Target, a pentatricopeptide repeat-containing protein from Pentapetalae (possibly one domain of it): MVDLLSRSGRLKTAYELLKLMPVEPHARAWGALLGACKLHCNIEIGELVASKLLEIEPQNAGNYVLLSNIYAAAERWLDISLVRNKMKERGVKKIPGRSWISSEG
Starting antibody Fv, heavy chain (VH) and light chain (VL): VH: EVQLVESGGGLVQPKGSLKLSCATSGFNFEYSDMHWVRQAPGKDLEWVARIKVELEDYATYYAASVKDRITISRDDSQSMLYLEMNSLRSEDTAMYYCVRGGPGPFSPSRIFWGQGTTLTVSS VL: EIQMTQTTSSLSASLGDRVTISCRASQDIRNYLNWYQQQPDGAVKLLIYYASYLASGVPSRFSGSGSGTDYSLTITNLEQEDIATYFCQQSYSNLWTFGGGTKLEIK

Predicted starting complex, target first:
């Protein structure tokens, strides 16, 4: 259900459904919603979802990359630098072969 | 253009009550954490309260100095923030600012301040 | 609770000068440190966020630095409009706290 709502762009409904889920794999469902926030260019929900994921899976570099890509699509270059600094503070390892978008400002 | 316009200040008697309002426009209010910050004459800025968005169950946080006397609330349909204050004291005399916060940990860049409204509690 | 300290309460400088304002946190705040400018009429705006990032529309003569517990704001080529009070603030906690402010005057 969450995946269907996320793909259709019903991001608020998917978010509220995820908050009610009591069981694992909770991180996977949040990750799917974050990906949908990127696809539908919804920064606001994307930031809320990312805050959940970064607490659930603080060492998963993929979540930081996805949030950076959401900011890049919105031309929020300075916010990408904040994501990178958060990764450094948490000691998150880079994913080999993945590119990073730099702040240009 | 982002705008935050506070109102409802004025002169109030000790132990009285007052409700401040903040009318907002130019941003997605429903996705912004909102704050009240005050400054007594000649004093430091003092954070008063925070209210989070609907998706975070409108969770509220208060400074210890005002807990149990003050209620922060919001109306997303009208893009309004409120501060209800009871049992007013002379130390509540201050300029009260409405402040837009950011959603989530990565958006402090969106912090924006209103011009403030003055509350005076007579002695 | 996280205490923010600005030891200098007022500062006098000349036009064109470089000034530095210090701010210390009672614990590591992981660069969640913002700087605000308060005009004499009471208007407040964001200057610097996350210790070193310039807010939109802020001139590049403003810069922020520091990490951990020690942070600073630097203004170069001081201009008349820079007469204001400058506050640091931590956003590491849901419970914000402010420094005591530094009033900048032009002599």
């Amino acid at each position: 259900m969450v995946d269907l709502l996320s793909r259709s762009g019903r991001l608020k409904t998917a978010y509220e459904l995820l908050k009610l889920m009591p069981v694992e794999p909770h991180a996977r469902a949040w990750g799917a919603l974050l990906g949908a926030c990127k696809l539908h260019c919804n920064i606001e929900i994307g930031e809320l979802v990312a805050s959940k994921l970064l607490e659930i899976e603080p060492q998963n570099a993929g979540n930081y990359v996805l949030l950076s890509n959401i900011y890049a699509a919105a031309e929020r270059w300075l916010d990408i630098s904040l994501v990178r600094n958060k990764m450094k503070e948490r000691g998150v390892k880079k994913i080999p072969g993945r590119s990073w978008i730099s702040s240009e400002g | 253009e982002v705008q935050l316009v506070e109102s409802g200040g004025g002169l109030v008697q000790p132990k009285g009550s007052l409700k401040l309002s903040c009318a907002t426009s130019g941003f997605n209010f429903e996705y912004s954490d909102m704050h009240w910050v005050r400054q007594a004459p000649g004093k430091d800025l003092e954070w008063v309260a925070r209210i989070k968005v609907e998706l975070e169950d409108y969770a509220t946080y208060y400074a210890a100095s005002v807990k149990d006397r003050i209620t922060i609330s919001r109306d997303d349909s009208q893009s309004m923030l409120y501060l209800e204050m009871n049992s007013l004291r002379s130390e509540d005399t201050a300029m009260y600012y409405c402040v837009r916060g950011g959603p989530g940990p990565f958006s402090p860049s969106r912090i924006f301040w209103g011009q403030g409204t003055t509350l005076t509690v007579s002695s | 609770e996280i205490q923010m300290t600005q030891t200098t309460s007022s500062l006098s400088a000349s036009l064109g000068d470089r000034v530095t304002i210090s701010c210390r946190a009672s614990q590591d705040i992981r660069n969640y440190l913002n700087w605000y400018q308060q005009q004499p009429d009471g208007a407040v705006k964001l200057l610097i966020y996350y210790a070193s990032y310039l807010a939109s529309g802020v001139p590049s003569r403003f810069s922020g630095s520091g990490s951990g517990t020690d942070y600073s704001l630097t203004i170069t080529n001081l201009e008349q409009e820079d007469i204001a009070t400058y506050f640091c603030q931590q956003s590491y906690s849901n419970l914000w706290t402010f420094g005591g402010g530094t009033k900048l005057e032009i002599k």

The site lies mostly on helices, where lysines and acidic residues surround a greasy patch that includes L54, L67, L82 and V83. In the starting pose, heavy-chain E30, E56 and D57 paired with the target's K12, K52 and K19. Heavy-chain L55 sat against Y15, E16 and L48, while F106 filled the greasy patch. Heavy-chain R110 paired with E47, and light-chain tyrosines covered L82 and its neighbors. Residues are numbered sequentially along each chain. The structures and the binding outcomes alike are computed, and no experiment has checked them.

### Variant 1: heavy-chain G101S and P108A

Both mutations fell in CDR-H3, at residues with no steady contact with the target. The variant is predicted to bind more tightly than the starting design, so both were carried forward. S101 and A108 still made no steady contact, but nearby R110 gained a salt bridge with the target's D79. Heavy-chain P105 now packed on L54, while F106 let go of L54 and L67. The added charge pair may have helped, though the contacts don't separate the two mutations.

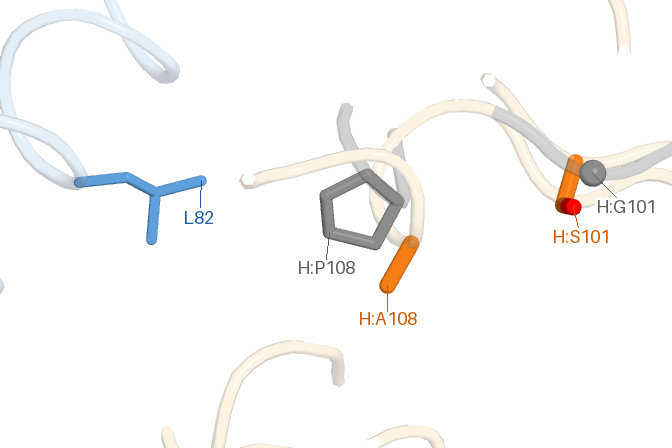
Heavy-chain P108A and G101S, with the old side chains in gray, the new ones in orange and the target's L82 in blue. Here and below, any dashes link polar atoms that lie close in one sampled model; a bond that most other predictions lack is treated as absent in the text.

### Variant 2: heavy-chain D33N and Y58S, light-chain Y32E

Heavy-chain D33 (CDR-H1) and Y58 (CDR-H2) had no steady contact. Light-chain Y32, in CDR-L1, hydrogen-bonded to the target's K86. With all three mutations, the antibody is predicted to bind much more tightly than the parent sequence, and they were kept. Light-chain E32 formed salt bridges with K86 and R90, while N33 and S58 stayed out of contact. A negative side chain probably suits this positive corner better than a neutral one, but the heavy-chain mutations were never tested apart from it.

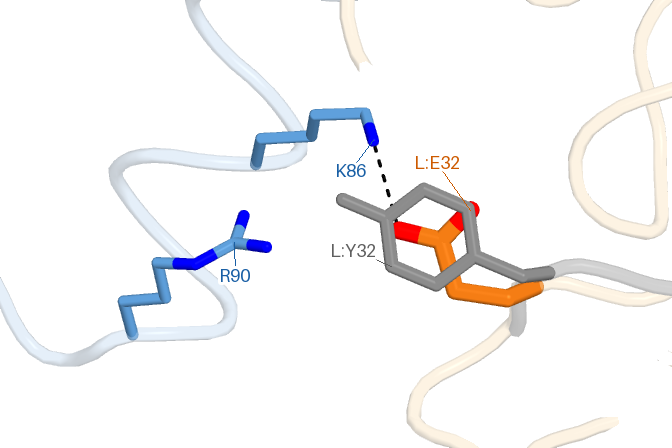
Light-chain Y32E beside the target's K86 and R90.

### Variant 3: heavy-chain D57S, light-chain E32R and Y53P

In the parent sequence, heavy-chain D57 paired with the target's K19, and light-chain E32 with K86 and R90. Light-chain Y53, in CDR-L2, hydrogen-bonded to S81 and packed on S81 and L82. This variant is predicted to bind more weakly, and the parent sequence stood. S57 lost its contact, P53 only grazed L82, and R32 paired with E89 but sat near the like-charged K86. The loss of favorable charge pairs is a likely cause, with no way to apportion it.

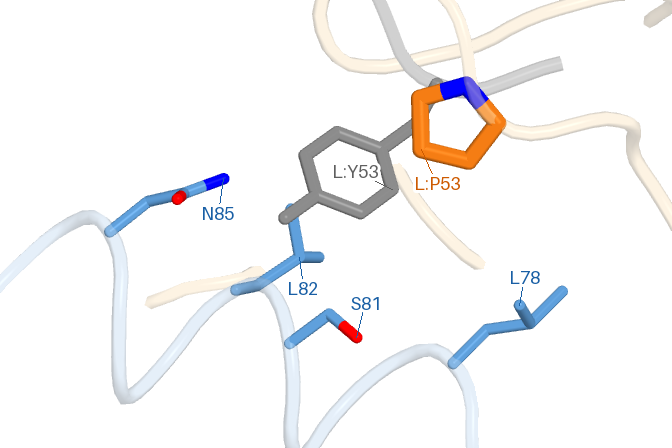
Light-chain Y53P near the target's L78, S81, L82 and N85.

### Variant 4: heavy-chain L55Y, G104N and R110G

Heavy-chain L55, in CDR-H2, packed on the target's K12, Y15, E16 and L48, and its backbone hydrogen-bonded to K19. In CDR-H3, G104 brushed S51, while R110 paired with E47 and D79. The variant is predicted to bind far more weakly than the parent sequence, which was retained. The model gave no trustworthy placement for the new complex, so its contacts can't be read. Glycine at 110 does remove a charge that had two acidic partners, which may be part of the loss.

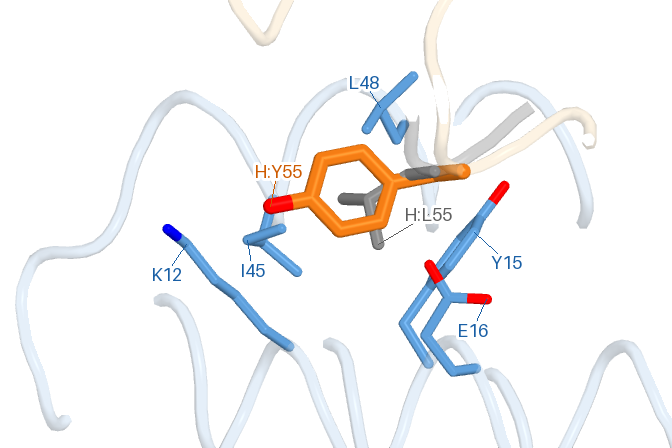
Heavy-chain L55Y near the target's K12, Y15, E16, I45 and L48.

### Variant 5: heavy-chain A108P, light-chain R30S and A55R

Heavy-chain A108 lightly touched the target's L82, and light-chain R30, in CDR-L1, packed on E89. Light-chain A55 made no steady contact. The variant is predicted to bind about as tightly as the parent sequence, which was left unchanged. P108 packed on L82, S30 made only slight contact with E89, and R55 reached nothing steadily. Heavy-chain F106 also lost its contacts with Y64 and Y71. Small gains and losses may simply have balanced.

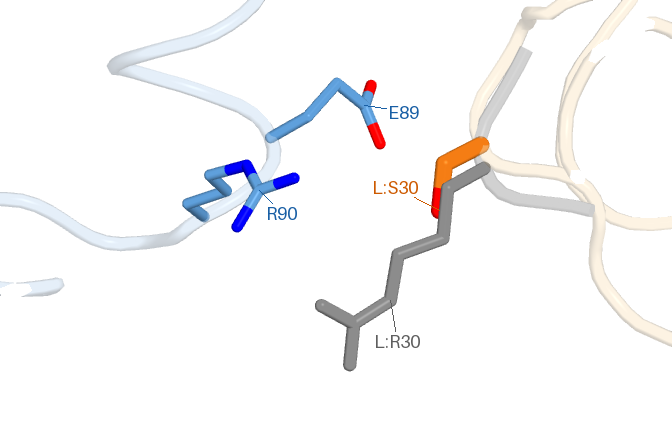
Light-chain R30S near the target's E89 and R90.

### Variant 6: heavy-chain Y31D and D57Y, light-chain Y50N

Heavy-chain Y31, in CDR-H1, packed on the target's E44 and I45, and D57 paired with K19. Light-chain Y50 packed on L82, N85 and K86. Together, the mutations are predicted to make binding far weaker, and none was adopted. D31 did pair with K12, but it also sat against the acidic E44. Y57 hardly met K19, and N50 kept only L82. Swapping a charge pair for a neutral ring at position 57 probably hurt, though the other two changes may have contributed.

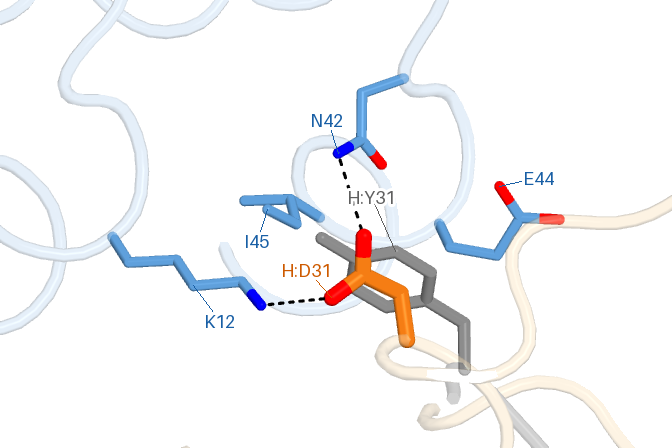
Heavy-chain Y31D near the target's K12, N42, E44 and I45.

### Variant 7: heavy-chain L55G and P103Q

L55 held the same four-residue patch and the backbone hydrogen bond to K19, while heavy-chain P103, in CDR-H3, packed on the target's L48. This pair is predicted to bind far more weakly than the parent sequence, which remained in place. Q103 kept its contact with L48, but G55 had little beyond a light touch on K19. Heavy-chain D57 lost its salt bridge with K19 as well. Glycine has no side chain to cover the patch, a likely reason for much of the drop.

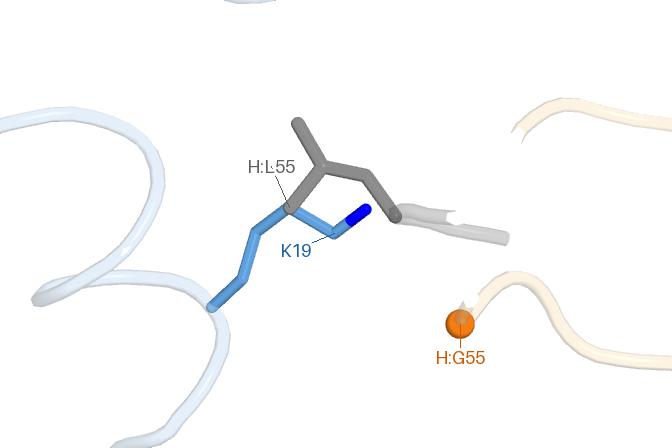
Heavy-chain L55G near the target's K19, with the old binder laid onto the new pose.

### Variant 8: heavy-chain L55F, light-chain Y50E

The parent's L55 covered K12, Y15, E16 and L48 on the target, and light-chain Y50 covered L82, N85 and K86. The variant is predicted to bind far more weakly, so the parent sequence was kept. F55 retained most of the old contacts, including the backbone hydrogen bond to K19, but lost L48. E50 even gained a salt bridge with K86. Phenylalanine's extra bulk may fit poorly here, but the contacts alone don't account for so large a drop.

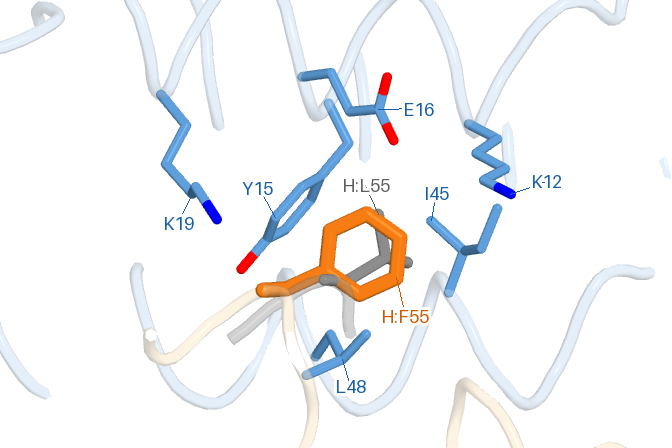
Heavy-chain L55F near the target's K12, Y15, E16, K19, I45 and L48.

### Variant 9: heavy-chain R110H, light-chain E32Y and S93G

Heavy-chain R110 paired with the target's E47 and D79 despite lying near the like-charged R76. Light-chain E32 paired with K86 and R90, and S93, in CDR-L3, had no steady contact. The variant is predicted to bind more weakly than the parent sequence, which carried on. H110 hydrogen-bonded to R76 and D79, Y32 hydrogen-bonded to K86, and G93 touched nothing steadily. Salt bridges at two positions had given way to hydrogen bonds, which probably explains at least part of the loss.

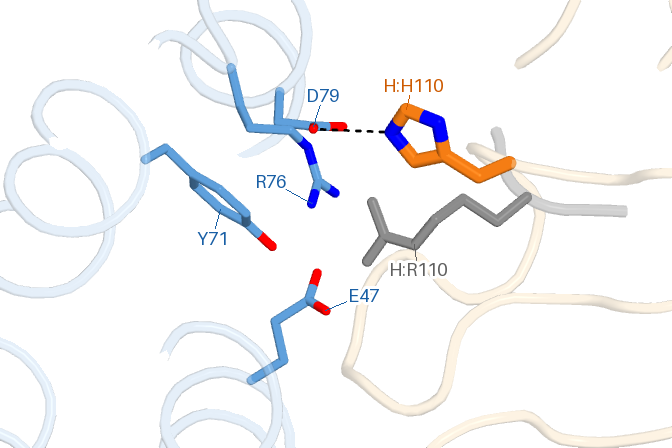
Heavy-chain R110H near the target's E47, Y71, R76 and D79.

### Variant 10: heavy-chain F106Y, light-chain Y50K

Heavy-chain F106 packed on the target's A50, L54, Y64, L67, V83 and K86, with a backbone hydrogen bond to Y71. Light-chain Y50 covered L82, N85 and K86. This variant, too, is predicted to bind more weakly, and the parent sequence was unchanged. Y106 stayed in the greasy patch and kept the backbone bond, while K50 kept only L82. Light-chain E32 lost its pairing with K86. Tyrosine's polar hydroxyl may be unwelcome among greasy side chains, but K50 could equally be to blame.

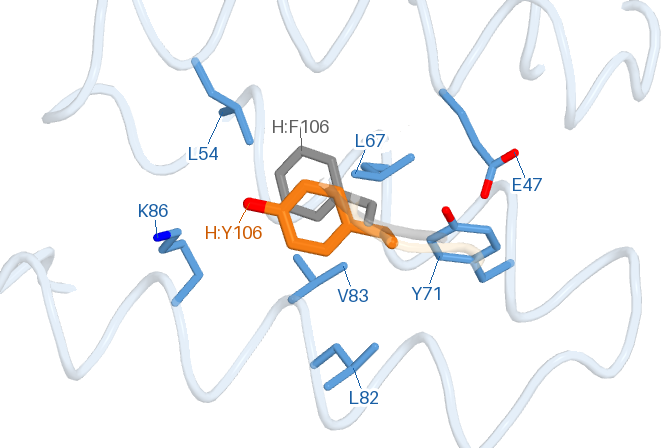
Heavy-chain F106Y near the target's E47, L54, L67, Y71, L82, V83 and K86.

### Variant 11: heavy-chain P105A and S107R, light-chain R30H

Heavy-chain P105 made a backbone hydrogen bond to the target's K86, S107 skimmed E47, and light-chain R30 packed on E89. No clear change in binding is predicted, so the parent sequence stayed. A105 made backbone hydrogen bonds to S51 and K86, R107 had no steady contact, and H30 both packed on and hydrogen-bonded to E89. The main contacts at the mutated positions largely survived, which may be why so little changed.

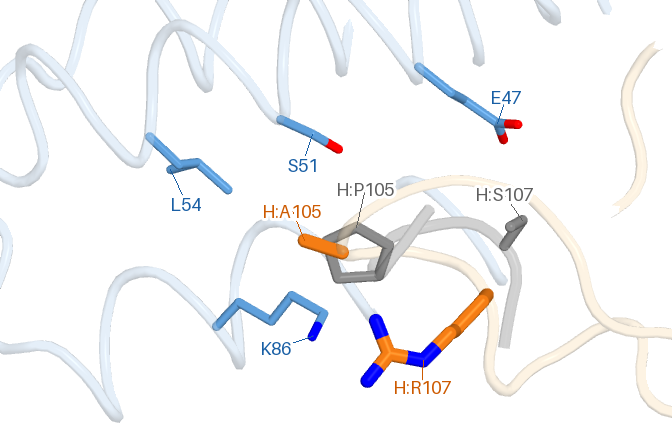
Heavy-chain P105A and S107R near the target's E47, S51, L54 and K86.

### Variant 12: heavy-chain P103A, light-chain Y50Q and Y53N

P103 packed on the target's L48, Y50 on L82, N85 and K86, and Y53 on S81 and L82, with hydrogen bonds to S81. The variant is predicted to bind more tightly, and all three mutations joined the parent sequence. Yet the new residues touched the target only lightly: A103 at L48 and S51, Q50 at K86, N53 at N85. Elsewhere, heavy-chain P105 packed on E47, and F106 shifted toward Y71 and L82. The contacts don't explain the gain.

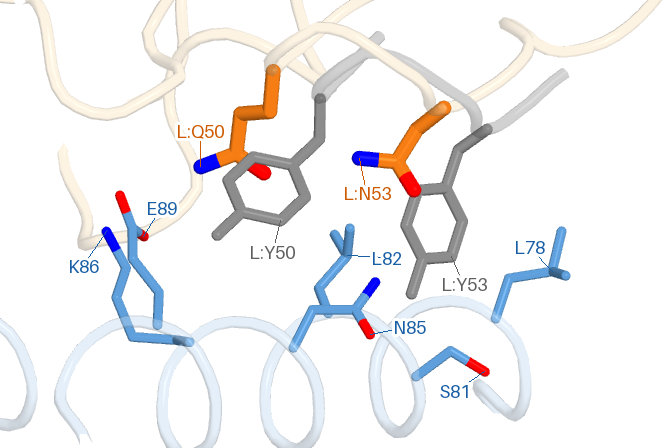
Light-chain Y53N and Y50Q near the target's L78, S81, L82, N85, K86 and E89.

### Variant 13: heavy-chain G104D and F106I

In the updated parent sequence, heavy-chain G104 grazed the target's E47 and S51, and F106 packed on Y71, L82, V83 and K86. The double mutant is predicted to bind far more weakly, and was set aside. I106 still packed on greasy residues, including L54 and L67, but D104 pressed against E47. Two negative charges side by side probably disfavor binding, and the lost aromatic ring may add to the cost.

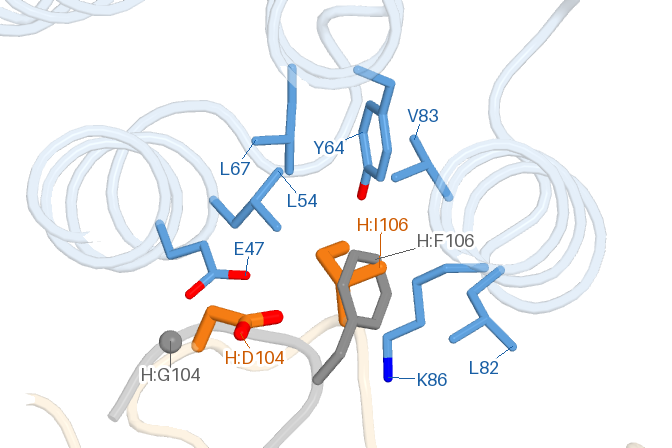
Heavy-chain F106I and G104D near the target's E47, L54, Y64, L67, L82, V83 and K86.

### Variant 14: heavy-chain G104R and F106L, light-chain R30Y

The starting contacts at G104 and F106 were the same, and light-chain R30 only skimmed the target's E89. Much weaker binding is predicted for this combination, so the parent sequence held. L106 packed on Y71, D79, L82 and V83, while Y30 packed on R90. R104 ended up near R90, another positive charge, which may have contributed to the loss.

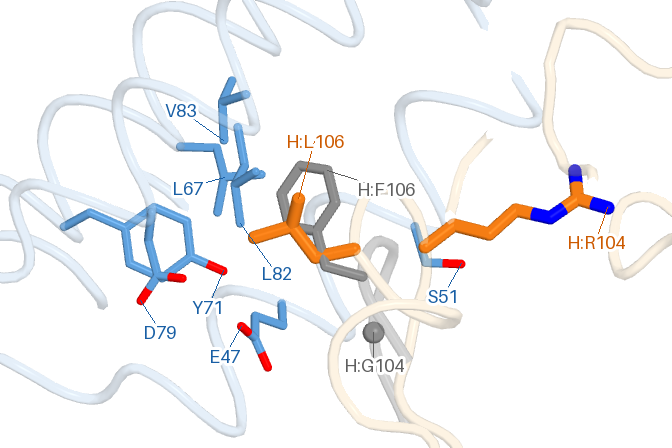
Heavy-chain F106L and G104R near the target's E47, S51, L67, Y71, D79, L82 and V83.

### Variant 15: heavy-chain D57Y and G104R, light-chain Y49F

D57 paired with the target's K19, G104 grazed E47 and S51, and light-chain Y49, a framework residue, packed on L82. The variant is predicted to bind far more weakly than the parent sequence, and its mutations were dropped. Y57 packed on K19 and L20, R104 on E47 and S51, and F49 still on L82. The lost charge pair at position 57 is a plausible cause, although R104 came with it.

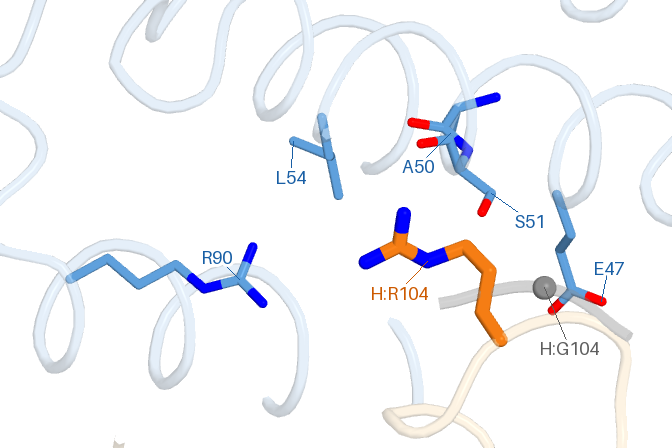
Heavy-chain G104R near the target's E47, A50, S51, L54 and R90.

### The final design and what this target wants

The best design overall was the parent sequence from variant 12, combining the mutations of variants 1, 2 and 12. It is predicted to bind far more tightly than the starting antibody: VH: EVQLVESGGGLVQPKGSLKLSCATSGFNFEYSNMHWVRQAPGKDLEWVARIKVELEDSATYYAASVKDRITISRDDSQSMLYLEMNSLRSEDTAMYYCVRSGAGPFSASRIFWGQGTTLTVSS VL: EIQMTQTTSSLSASLGDRVTISCRASQDIRNELNWYQQQPDGAVKLLIYQASNLASGVPSRFSGSGSGTDYSLTITNLEQEDIATYFCQQSYSNLWTFGGGTKLEIK

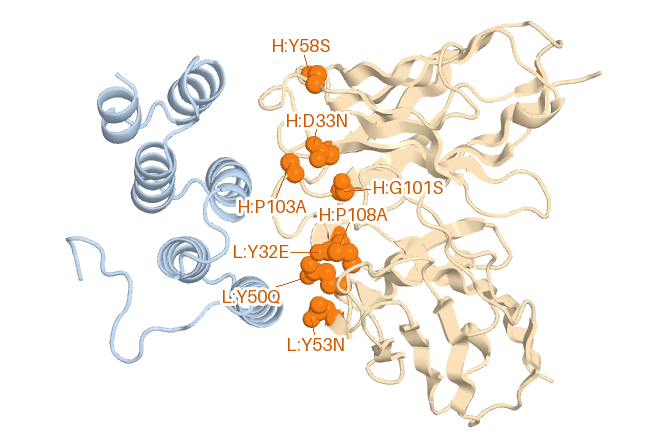
The whole final complex, with the target in pale blue, the binder in pale orange and the side chains that differ from the start as orange spheres.

The predictions favor a binder that matches charges around the edge and keeps a greasy center. In the heavy chain, E30, E56 and D57 face the target's K12, K52 and K19. Only D57 of these was varied, and serine and tyrosine there both came in weaker variants. Position 110 favors arginine, between E47 and D79, over glycine or histidine. In the light chain, position 32 favors glutamate, facing K86, over tyrosine or arginine.

Heavy-chain L55 and F106 carry the greasy contacts. Tyrosine, glycine and phenylalanine at 55, and tyrosine, isoleucine and leucine at 106, all appeared in weaker variants. Heavy-chain G104 is best left alone: asparagine, aspartate and arginine there all came with large predicted losses.

Light-chain positions 50 and 53 are less settled. Glutamine and asparagine arrived together in an improved variant, while other replacements came in weaker ones. Nearly every mutation had company, so these are leanings rather than proofs for any single residue.